# A nanobody against a CRISPR-associated protein from Clostridia

The target, a CRISPR-associated protein from Clostridia: MRQAFLLFSHQLTKSQQDELENKFKVDKIIYLPSDLQSIWSNVPPELPSIKDYLEEIFCWLKEHSKPNDIVLVQGEFGAVFLTANFCIKEGLVPIYSTTRRDVAETILDDETIQTKRNFIHVRFREFEKWD

The starting nanobody, numbered sequentially along its chain: QVQLQESGGGLVQAGGSLRLSCAVSGIIFAKMPFYWYRQAPGKQRELVAIIGSGGKAIYADSAKGRFTISRDNTKNTVYLQMDNLKPEDTAVYYCNAARGRRHYWGQGTQVTVSS

Here is the predicted structure of the unmutated complex.
């Protein structure tokens, strides 16, 4: 039985769920409890260090995960890096969503340019170590 | 409705102490982290302290060693004990909670530290 833990601020789409189940052989998808979700989604930019801030999430992962479990790590840059490193050290498999940016430009009646950016999920990719 | 109500502000001499309170309703208090922010006139709002659902406290550099954040789950209240106050601590202090990506703010309480 392989679990996937979601450190993620959105709900999975159907295609993302299918990818976890079919490609990553995930049997159970687990979202963060509400208190930990709030911590993950709201990393304060004023903190010079976030290890203490994220500690409760790491303890929770250690308690509920097994080696080879999947962790979807998507969020604030520093939190993602620290968490991916934690996952690798603990024998967990950190992944992230790759996206394709789709940009449309519209010229308005006053000749200004309006730009719209859409991000479309392409695949989950494992974080890699440099060896 | 989620509501945050700060109290305990006022005028105090430099070196003095104040205890701020934040009464919380409309959410499951025990499951939430809480934040104290402050804003001086003409300045950006800045973080002061954080308390996690398990009671772990984290402080901004300006607050370390002088301020203590705490919570009382039986009274649904978050506290900020402020000791050795300085004129630089003069600001409106705000209590904040987040549920997912949604933020809830109180109306604030004024703290004024005279020299």
């Amino acid at each position: 039985m392989r679990q996937a833990f979601l450190l993620f601020s959105h709900q999975l789409t159907k295609s993302q769920q299918d990818e976890l189940e079919n490609k990553f052989k995930v049997d159970k998808i687990i979202y963060l409890p509400s208190d930990l979700q709030s911590i993950w989604s709201n990393v304060p930019p004023e903190l010079p260090s976030i290890k203490d801030y994220l500690e409760e999430i790491f303890c929770w992962l250690k308690e509920h995960s097994k080696p080879n479990d999947i962790v979807l790590v998507q969020g604030e840059f520093g939190a993602v890096f620290l968490t991916a490193n934690f996952c690798i050290k603990e024998g967990l498999v950190p992944i992230y969503s790759t996206t394709r940016r789709d940009v449309a430009e519209t010229i308005l009646d006053d000749e200004t340019i309006q730009t719209k950016r859409n991000f479309i999920h392409v695949r989950f990719r494992e974080f890699e170590k440099w060896d | 409705q989620v509501q945050l109500q700060e109290s305990g502000g006022g005028l105090v001499q430099a070196g003095g102490s104040l205890r701020l309170s934040c009464a919380v309703s409309g959410i499951i208090f025990a499951k939430m982290p809480f934040y104290w922010y402050r804003q001086a006139p003409g300045k950006q709002r800045e973080l002061v302290a954080i308390i996690g659902s398990g009671g772990k406290a984290i402080y901004a550099d300006s607050a370390k060693g002088r301020f203590t954040i705490s919570r009382d789950n039986t009274k649904n209240t978050v506290y900020l004990q402020m000791d050795n106050l300085k004129p630089e601590d003069t600001a409106v202090y705000y209590c904040n909670a987040a549920r997912g990506r949604r933020h809830y703010w109180g109306q604030g309480t004024q703290v004024t530290v005279s020299s």

All structures and effects here came from comparing predicted complexes, and none was measured.

## The CDR loops and the target's helical face

The first variant combined G52F in CDR2 with R99Y and G100K in CDR3, and computed binding went up sharply. Binder Gly52 had made no lasting contact, whereas Phe52 lay against target Ile39 and Tyr53. Neither new CDR3 residue held a steady contact, and position 100 lost its backbone hydrogen bond to target Asn42. The ring covering a hydrophobic patch was the likeliest benefit, though it was not tested alone. This became the current lead.

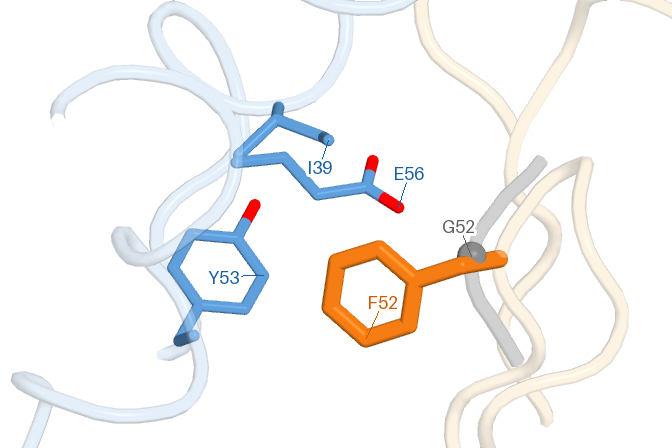
G52F beside target Ile39, Tyr53 and Glu56, with the old side chain gray, the new one orange and the target blue. Dashes in these pictures mark polar contacts in a single prediction; some don't hold up in repeat predictions, and the text doesn't count them.

Next, K31N in CDR1 and A97D in CDR3 left predicted binding essentially unchanged. Binder position 31 only grazed target Asp35 before and after, and position 97 likewise brushed Asn42. Both seemed too peripheral for these changes of charge to matter much, and the swaps were set aside.

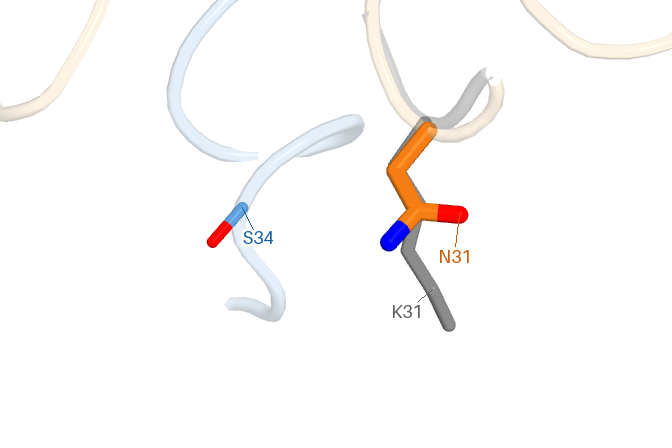
K31N near target Ser34.

With Y35D, I58F and R101M, one in each CDR, computed binding fell steeply. Binder Tyr35 had touched target Asn42, Pro44 and Tyr53, Ile58 had rested on Asp52 and Tyr53, and Arg101 had hydrogen-bonded to the Ser9 backbone. The variant could not be placed reliably, but trading a central aromatic ring for a carboxylate on this acidic target was a plausible cost.

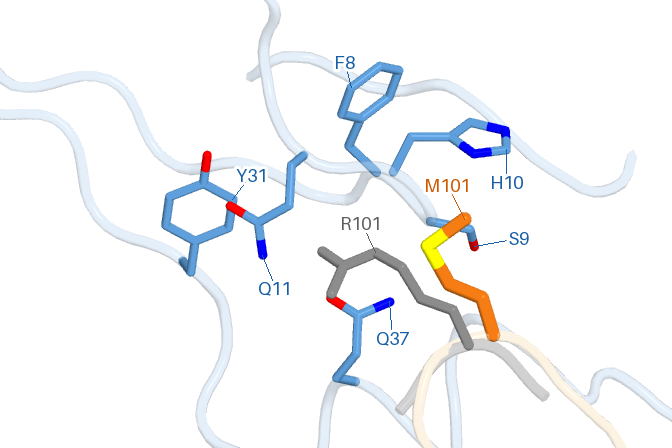
R101M laid onto the earlier design's pose, with target Phe8, Ser9, His10, Gln11, Tyr31 and Gln37.

I58V in CDR2, with A97S and A98E in CDR3, was predicted to weaken binding greatly. The shorter Val58 no longer reached target Asp52 and Tyr53, while Ser97 stayed marginal. Glu98 kept the backbone hydrogen bond to target Ser38 and added packing on Ser38 and Ser41. Lost hydrophobic cover, or a charge crowded into the interface, may have outweighed those additions.

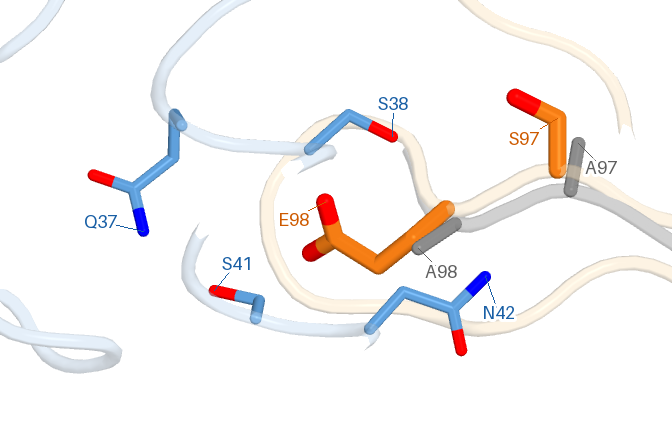
A98E and A97S beside target Gln37, Ser38, Ser41 and Asn42.

## Around target Ile39 and Tyr53

A variant carrying P33Y, I50Y and A98S, again spanning the CDRs, was expected to be a much weaker binder. In the current lead, Pro33 sat on target Ser38 and Ile39, Ile50 on Tyr53, and Ala98 against Asn42. No dependable complex emerged, perhaps because the tyrosines were too bulky for sites that compact residues had filled.

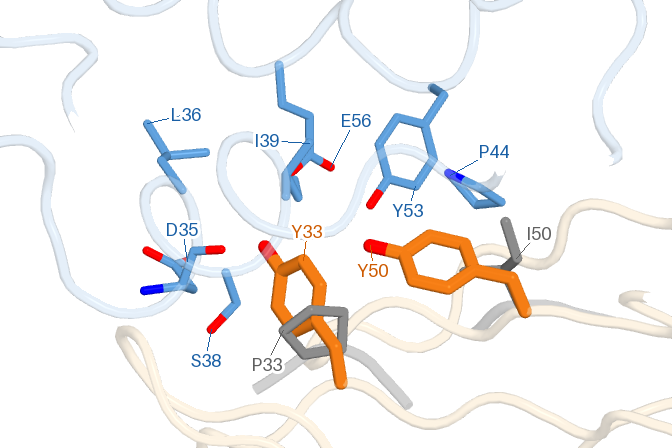
P33Y and I50Y among target Asp35, Leu36, Ser38, Ile39, Pro44, Tyr53 and Glu56.

Computed binding also dropped far with the CDR2 swaps I50T, F52L and S53A. Binder Ser53 had only skimmed target Asp35, but Ile50 and Phe52 had jointly covered target Tyr53. The new arrangement was uncertain, although shrinking both, and making one polar, probably left that ring poorly covered.

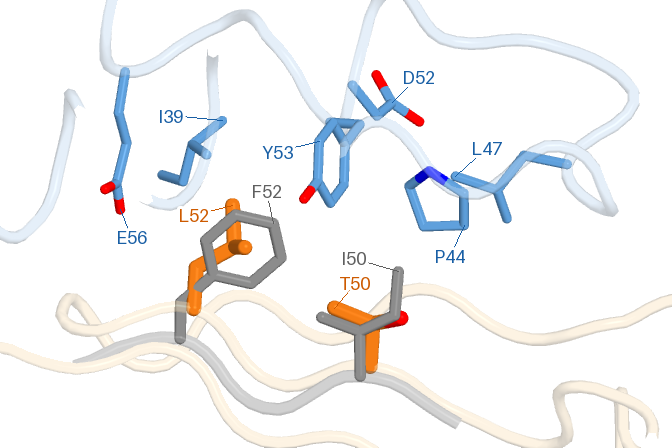
F52L and I50T with target Ile39, Pro44, Leu47, Asp52, Tyr53 and Glu56.

F52W and K56A in CDR2, together with N96K in CDR3, were predicted to weaken binding severely. Binder Lys56 had formed a salt bridge with target Glu55 and a hydrogen bond to the Asp52 backbone, neither of which an alanine side chain can make. Asn96 had hydrogen-bonded to target Asn42. Without a trustworthy structure, those changes could not be separated from the larger ring at 52.

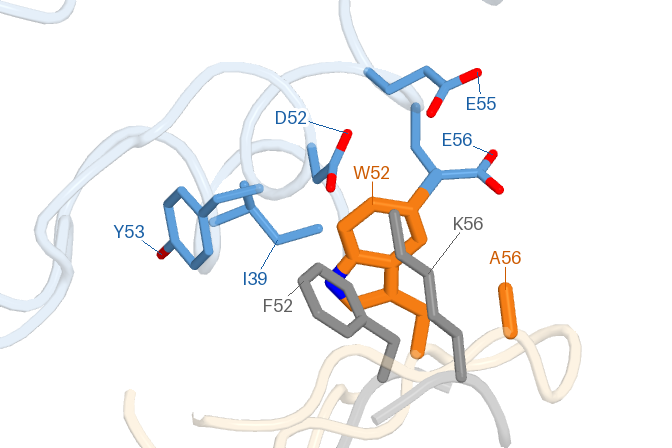
F52W and K56A facing target Ile39, Asp52, Tyr53, Glu55 and Glu56.

For I50F, F52P and S53N, all in CDR2, computed binding went down. Binder Phe50 now touched target Ile39 and Tyr53, as Phe52 had, while Pro52 merely grazed Glu56 and Asn53 found no steady partner. Binder Tyr35 also lost its packing on target Pro44 and Tyr53. A ring at 50 apparently made an incomplete substitute in this combination.

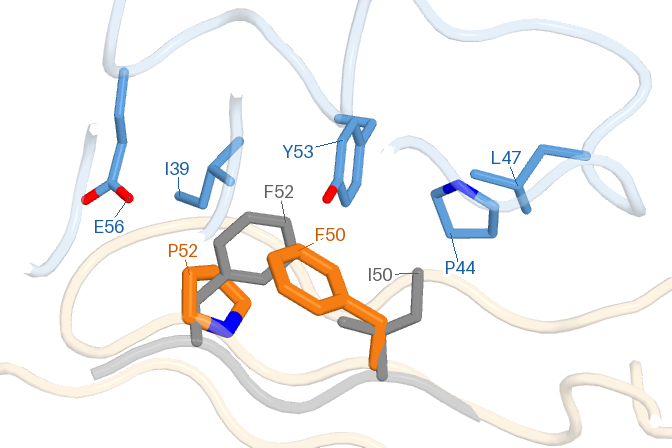
I50F and F52P near target Ile39, Pro44, Leu47, Tyr53 and Glu56.

P33S, I50Y and N96S, spread across the CDRs, gave a far weaker predicted binder. They altered residues that had met target Ser38, Ile39, Tyr53 and Asn42, and no convincing binding mode was found. Both variants with Tyr50 had now fared this way, which cast suspicion on it without isolating it.

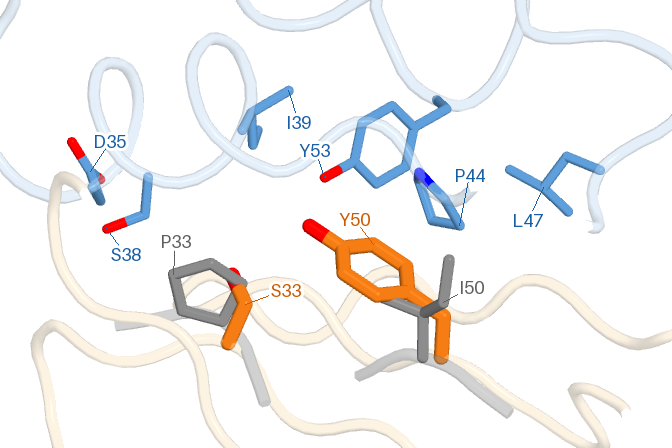
I50Y and P33S with target Asp35, Ser38, Ile39, Pro44, Leu47 and Tyr53.

## The acidic patch and the Asn42 loop

The CDR2 pair S53V and K56R was predicted to strengthen binding. Binder Val53 packed on target Asp35, which serine had scarcely reached. Arg56 kept the hydrogen bond to the target's Asp52 backbone and formed salt bridges with Asp52 and Glu56, where lysine had paired with Glu55. Arginine's broad guanidinium group plausibly suited this cluster of carboxylates, though valine may have contributed too. Both swaps entered the current lead.

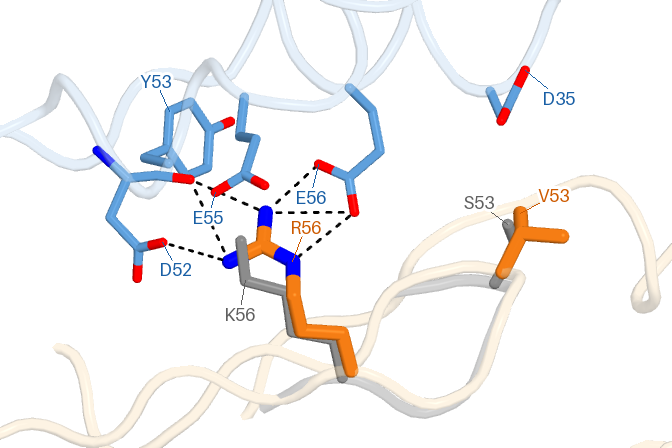
K56R and S53V beside target Asp35, Asp52, Tyr53, Glu55 and Glu56.

Computed binding rose again with P33L in CDR1 and R101N and H103Q in CDR3. Binder Leu33 reached target Ile39, which proline had left in the preceding variant, and Gln103 preserved histidine's hydrogen bond to Asn42. Asn101 gave up arginine's hold on target Ser9, His10 and Gln11, so that hold seemed dispensable.

Nearby, binder Tyr35 moved its hydrogen bond from target Tyr53 to the Asn42 backbone, and framework Tyr37 gained one to Glu46. The benefit may have come from this resettling as much as from any single side chain. The variant became the current lead.

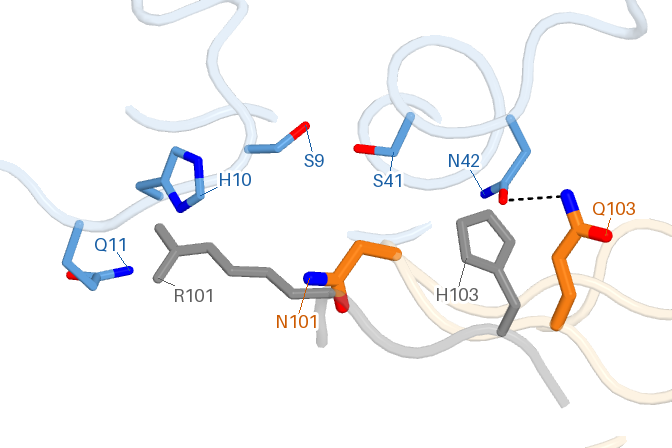
R101N and H103Q with target Ser9, His10, Gln11, Ser41 and Asn42.

Y35N in CDR1, with I50L and V53L in CDR2, was expected to make a weaker binder. The leucines kept their predecessors' contacts with target Tyr53 and Asp35. Binder Asn35, however, lost both the hydrogen bond to Asn42 and the packing on Pro44, suggesting that tyrosine's reach mattered.

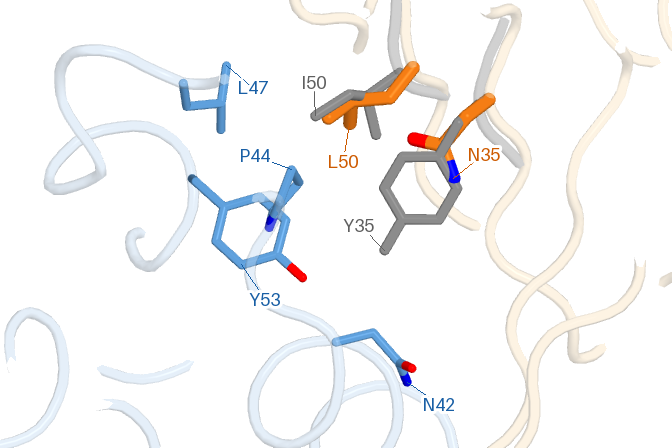
I50L and Y35N near target Asn42, Pro44, Leu47 and Tyr53.

Predicted binding fell a long way with I50G, F52I and R56K in CDR2. Binder Arg56 had by now engaged target Asp52, Glu55 and Glu56 together, while Ile50 and Phe52 still covered Tyr53. The variant's placement was unresolved. Since lysine had served in earlier leads, stripping the hydrophobic pair seemed the larger problem.

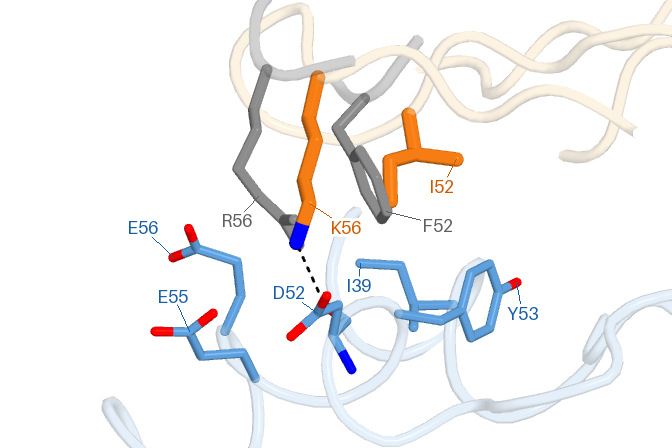
R56K and F52I with target Ile39, Asp52, Tyr53, Glu55 and Glu56.

## Along the helix from Ser34 to Ser41

L33K, I58T and Y99N, one per CDR, were predicted to weaken binding heavily. In the current lead, Leu33 lay on target Ser38 and Ile39, Ile58 on Asp52 and Tyr53, and Tyr99 had settled against Ser34. No reliable complex was obtained, possibly because each packing residue had become more polar.

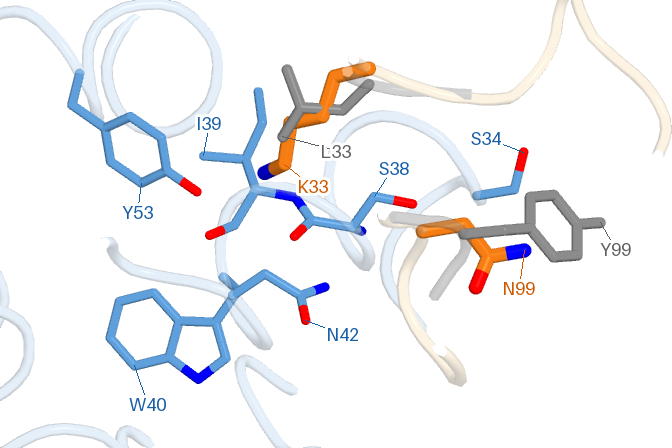
L33K and Y99N laid onto the earlier design's pose, with target Ser34, Ser38, Ile39, Trp40, Asn42 and Tyr53.

Pairing L33H with Y99N also sent computed binding sharply down. Binder His33 still touched target Ile39 and hydrogen-bonded to the Asp35 backbone, while Asn99 exchanged packing on Ser34 for a backbone hydrogen bond to Asn42. But binder Tyr35 lost its hold on Asn42 and Pro44, and Tyr37 its hydrogen bond to Glu46. The new polar contacts apparently did not repay those losses.

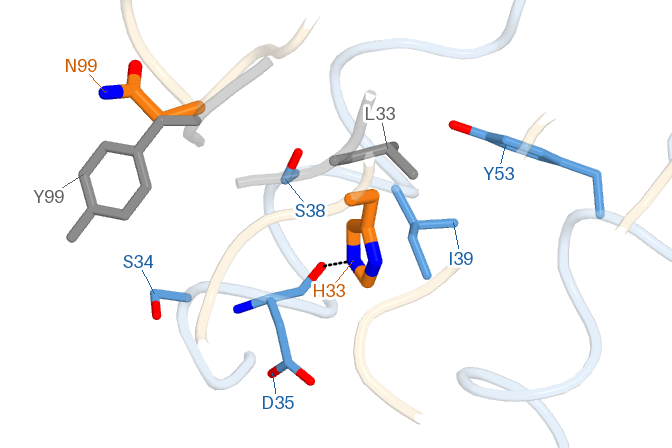
L33H and Y99N beside target Ser34, Asp35, Ser38, Ile39 and Tyr53.

V53D in CDR2, with A98V and Y99R in CDR3, yielded a much weaker predicted binder. Binder Asp53 put a negative charge next to target Asp35, a likely source of repulsion. Val98 still packed on target Asn42, but Arg99 only brushed Ser34 and Ser38, and binder Gln103 lost its packing on Asn42.

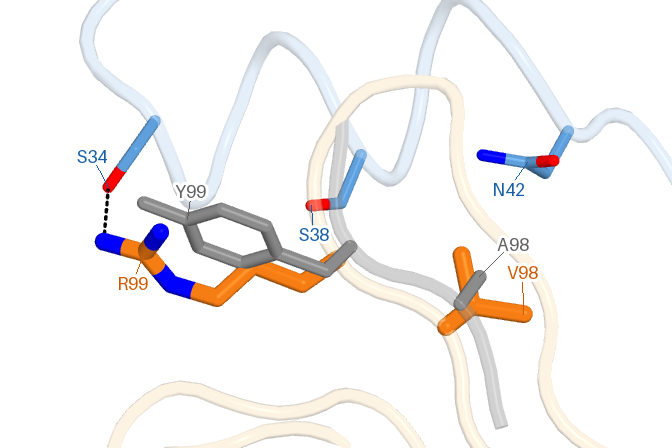
A98V and Y99R near target Ser34, Ser38 and Asn42.

With Y35H, R56V and K100N, across the CDRs, computed binding went down. Binder His35 barely reached target Pro44, and Val56 gave up the salt bridges to the acidic patch. Lys100 had come to lie on target Ser34 and Gln37, with backbone hydrogen bonds to Ser38 and Asn42. Asn100 kept those bonds and added one to Ser34, so the other swaps were the likelier causes.

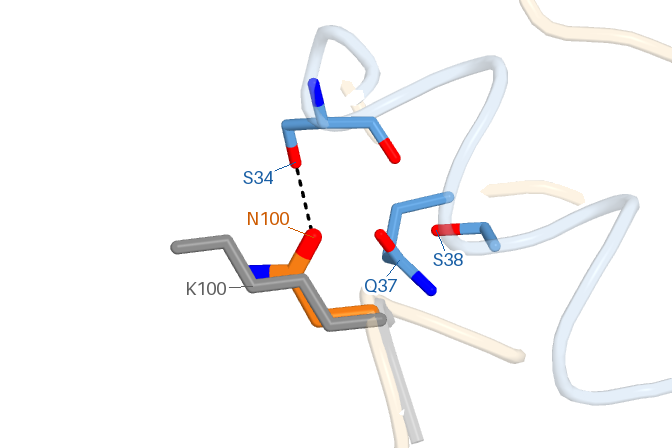
K100N with target Ser34, Gln37 and Ser38.

The CDR3 swaps K100P and N101P were predicted to weaken binding greatly. Binder Pro100 packed on target Ser34, Gln37 and Ser38 but lost the backbone hydrogen bonds to Ser38 and Asn42, and Pro101 made no lasting contact. Proline lacks an amide hydrogen and restricts the backbone, so the loop probably could no longer adopt its bonding shape.

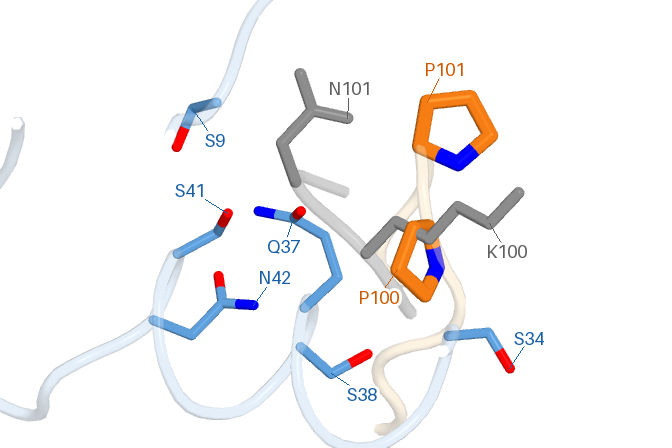
K100P and N101P beside target Ser9, Ser34, Gln37, Ser38, Ser41 and Asn42.

## The whole interface

The best design overall carried P33L, G52F, S53V, K56R, R99Y, G100K, R101N and H103Q. It had a confidently modelled interface and was expected to bind far more strongly than the start.

Its sequence: QVQLQESGGGLVQAGGSLRLSCAVSGIIFAKMLFYWYRQAPGKQRELVAIIFVGGRAIYADSAKGRFTISRDNTKNTVYLQMDNLKPEDTAVYYCNAAYKNRQYWGQGTQVTVSS

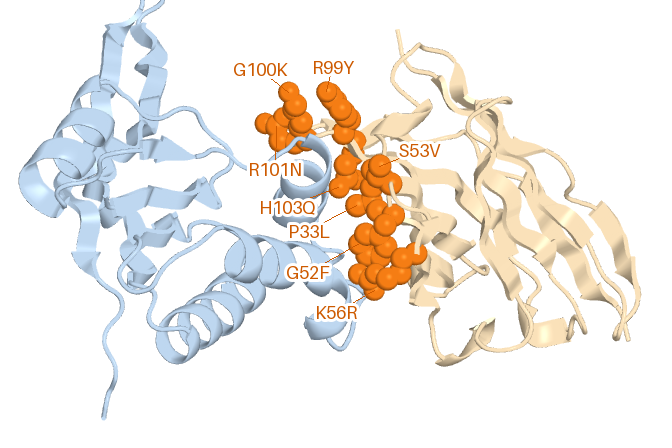
The whole final complex, with the target pale blue, the binder pale orange and the side chains that differ from the start as orange spheres.

The predictions favored hydrophobic cover over target Ile39 and Tyr53, supplied by binder Leu33, Ile50, Phe52 and Ile58. They favored arginine at binder position 56, facing target Asp52, Glu55 and Glu56, and a neutral valine at 53, against Asp35. Binder Tyr35 and Tyr37 offered the reach and hydrogen bonding for the target loop from Asn42 to Glu46. In CDR3, the preferred arrangement had a small Ala98 and a polar Gln103 at target Asn42, Tyr99 on Ser34, and a backbone at 100 free to bond with Ser38 and Asn42.

The predictions disfavored smaller or more polar replacements in the hydrophobic cluster, tyrosine at binder position 50, shorter residues at 35, uncharged residues at 56, an acid facing target Asp35, and paired prolines at 100 and 101. Because every variant combined swaps, these preferences were inferred from patterns and remained untested one residue at a time.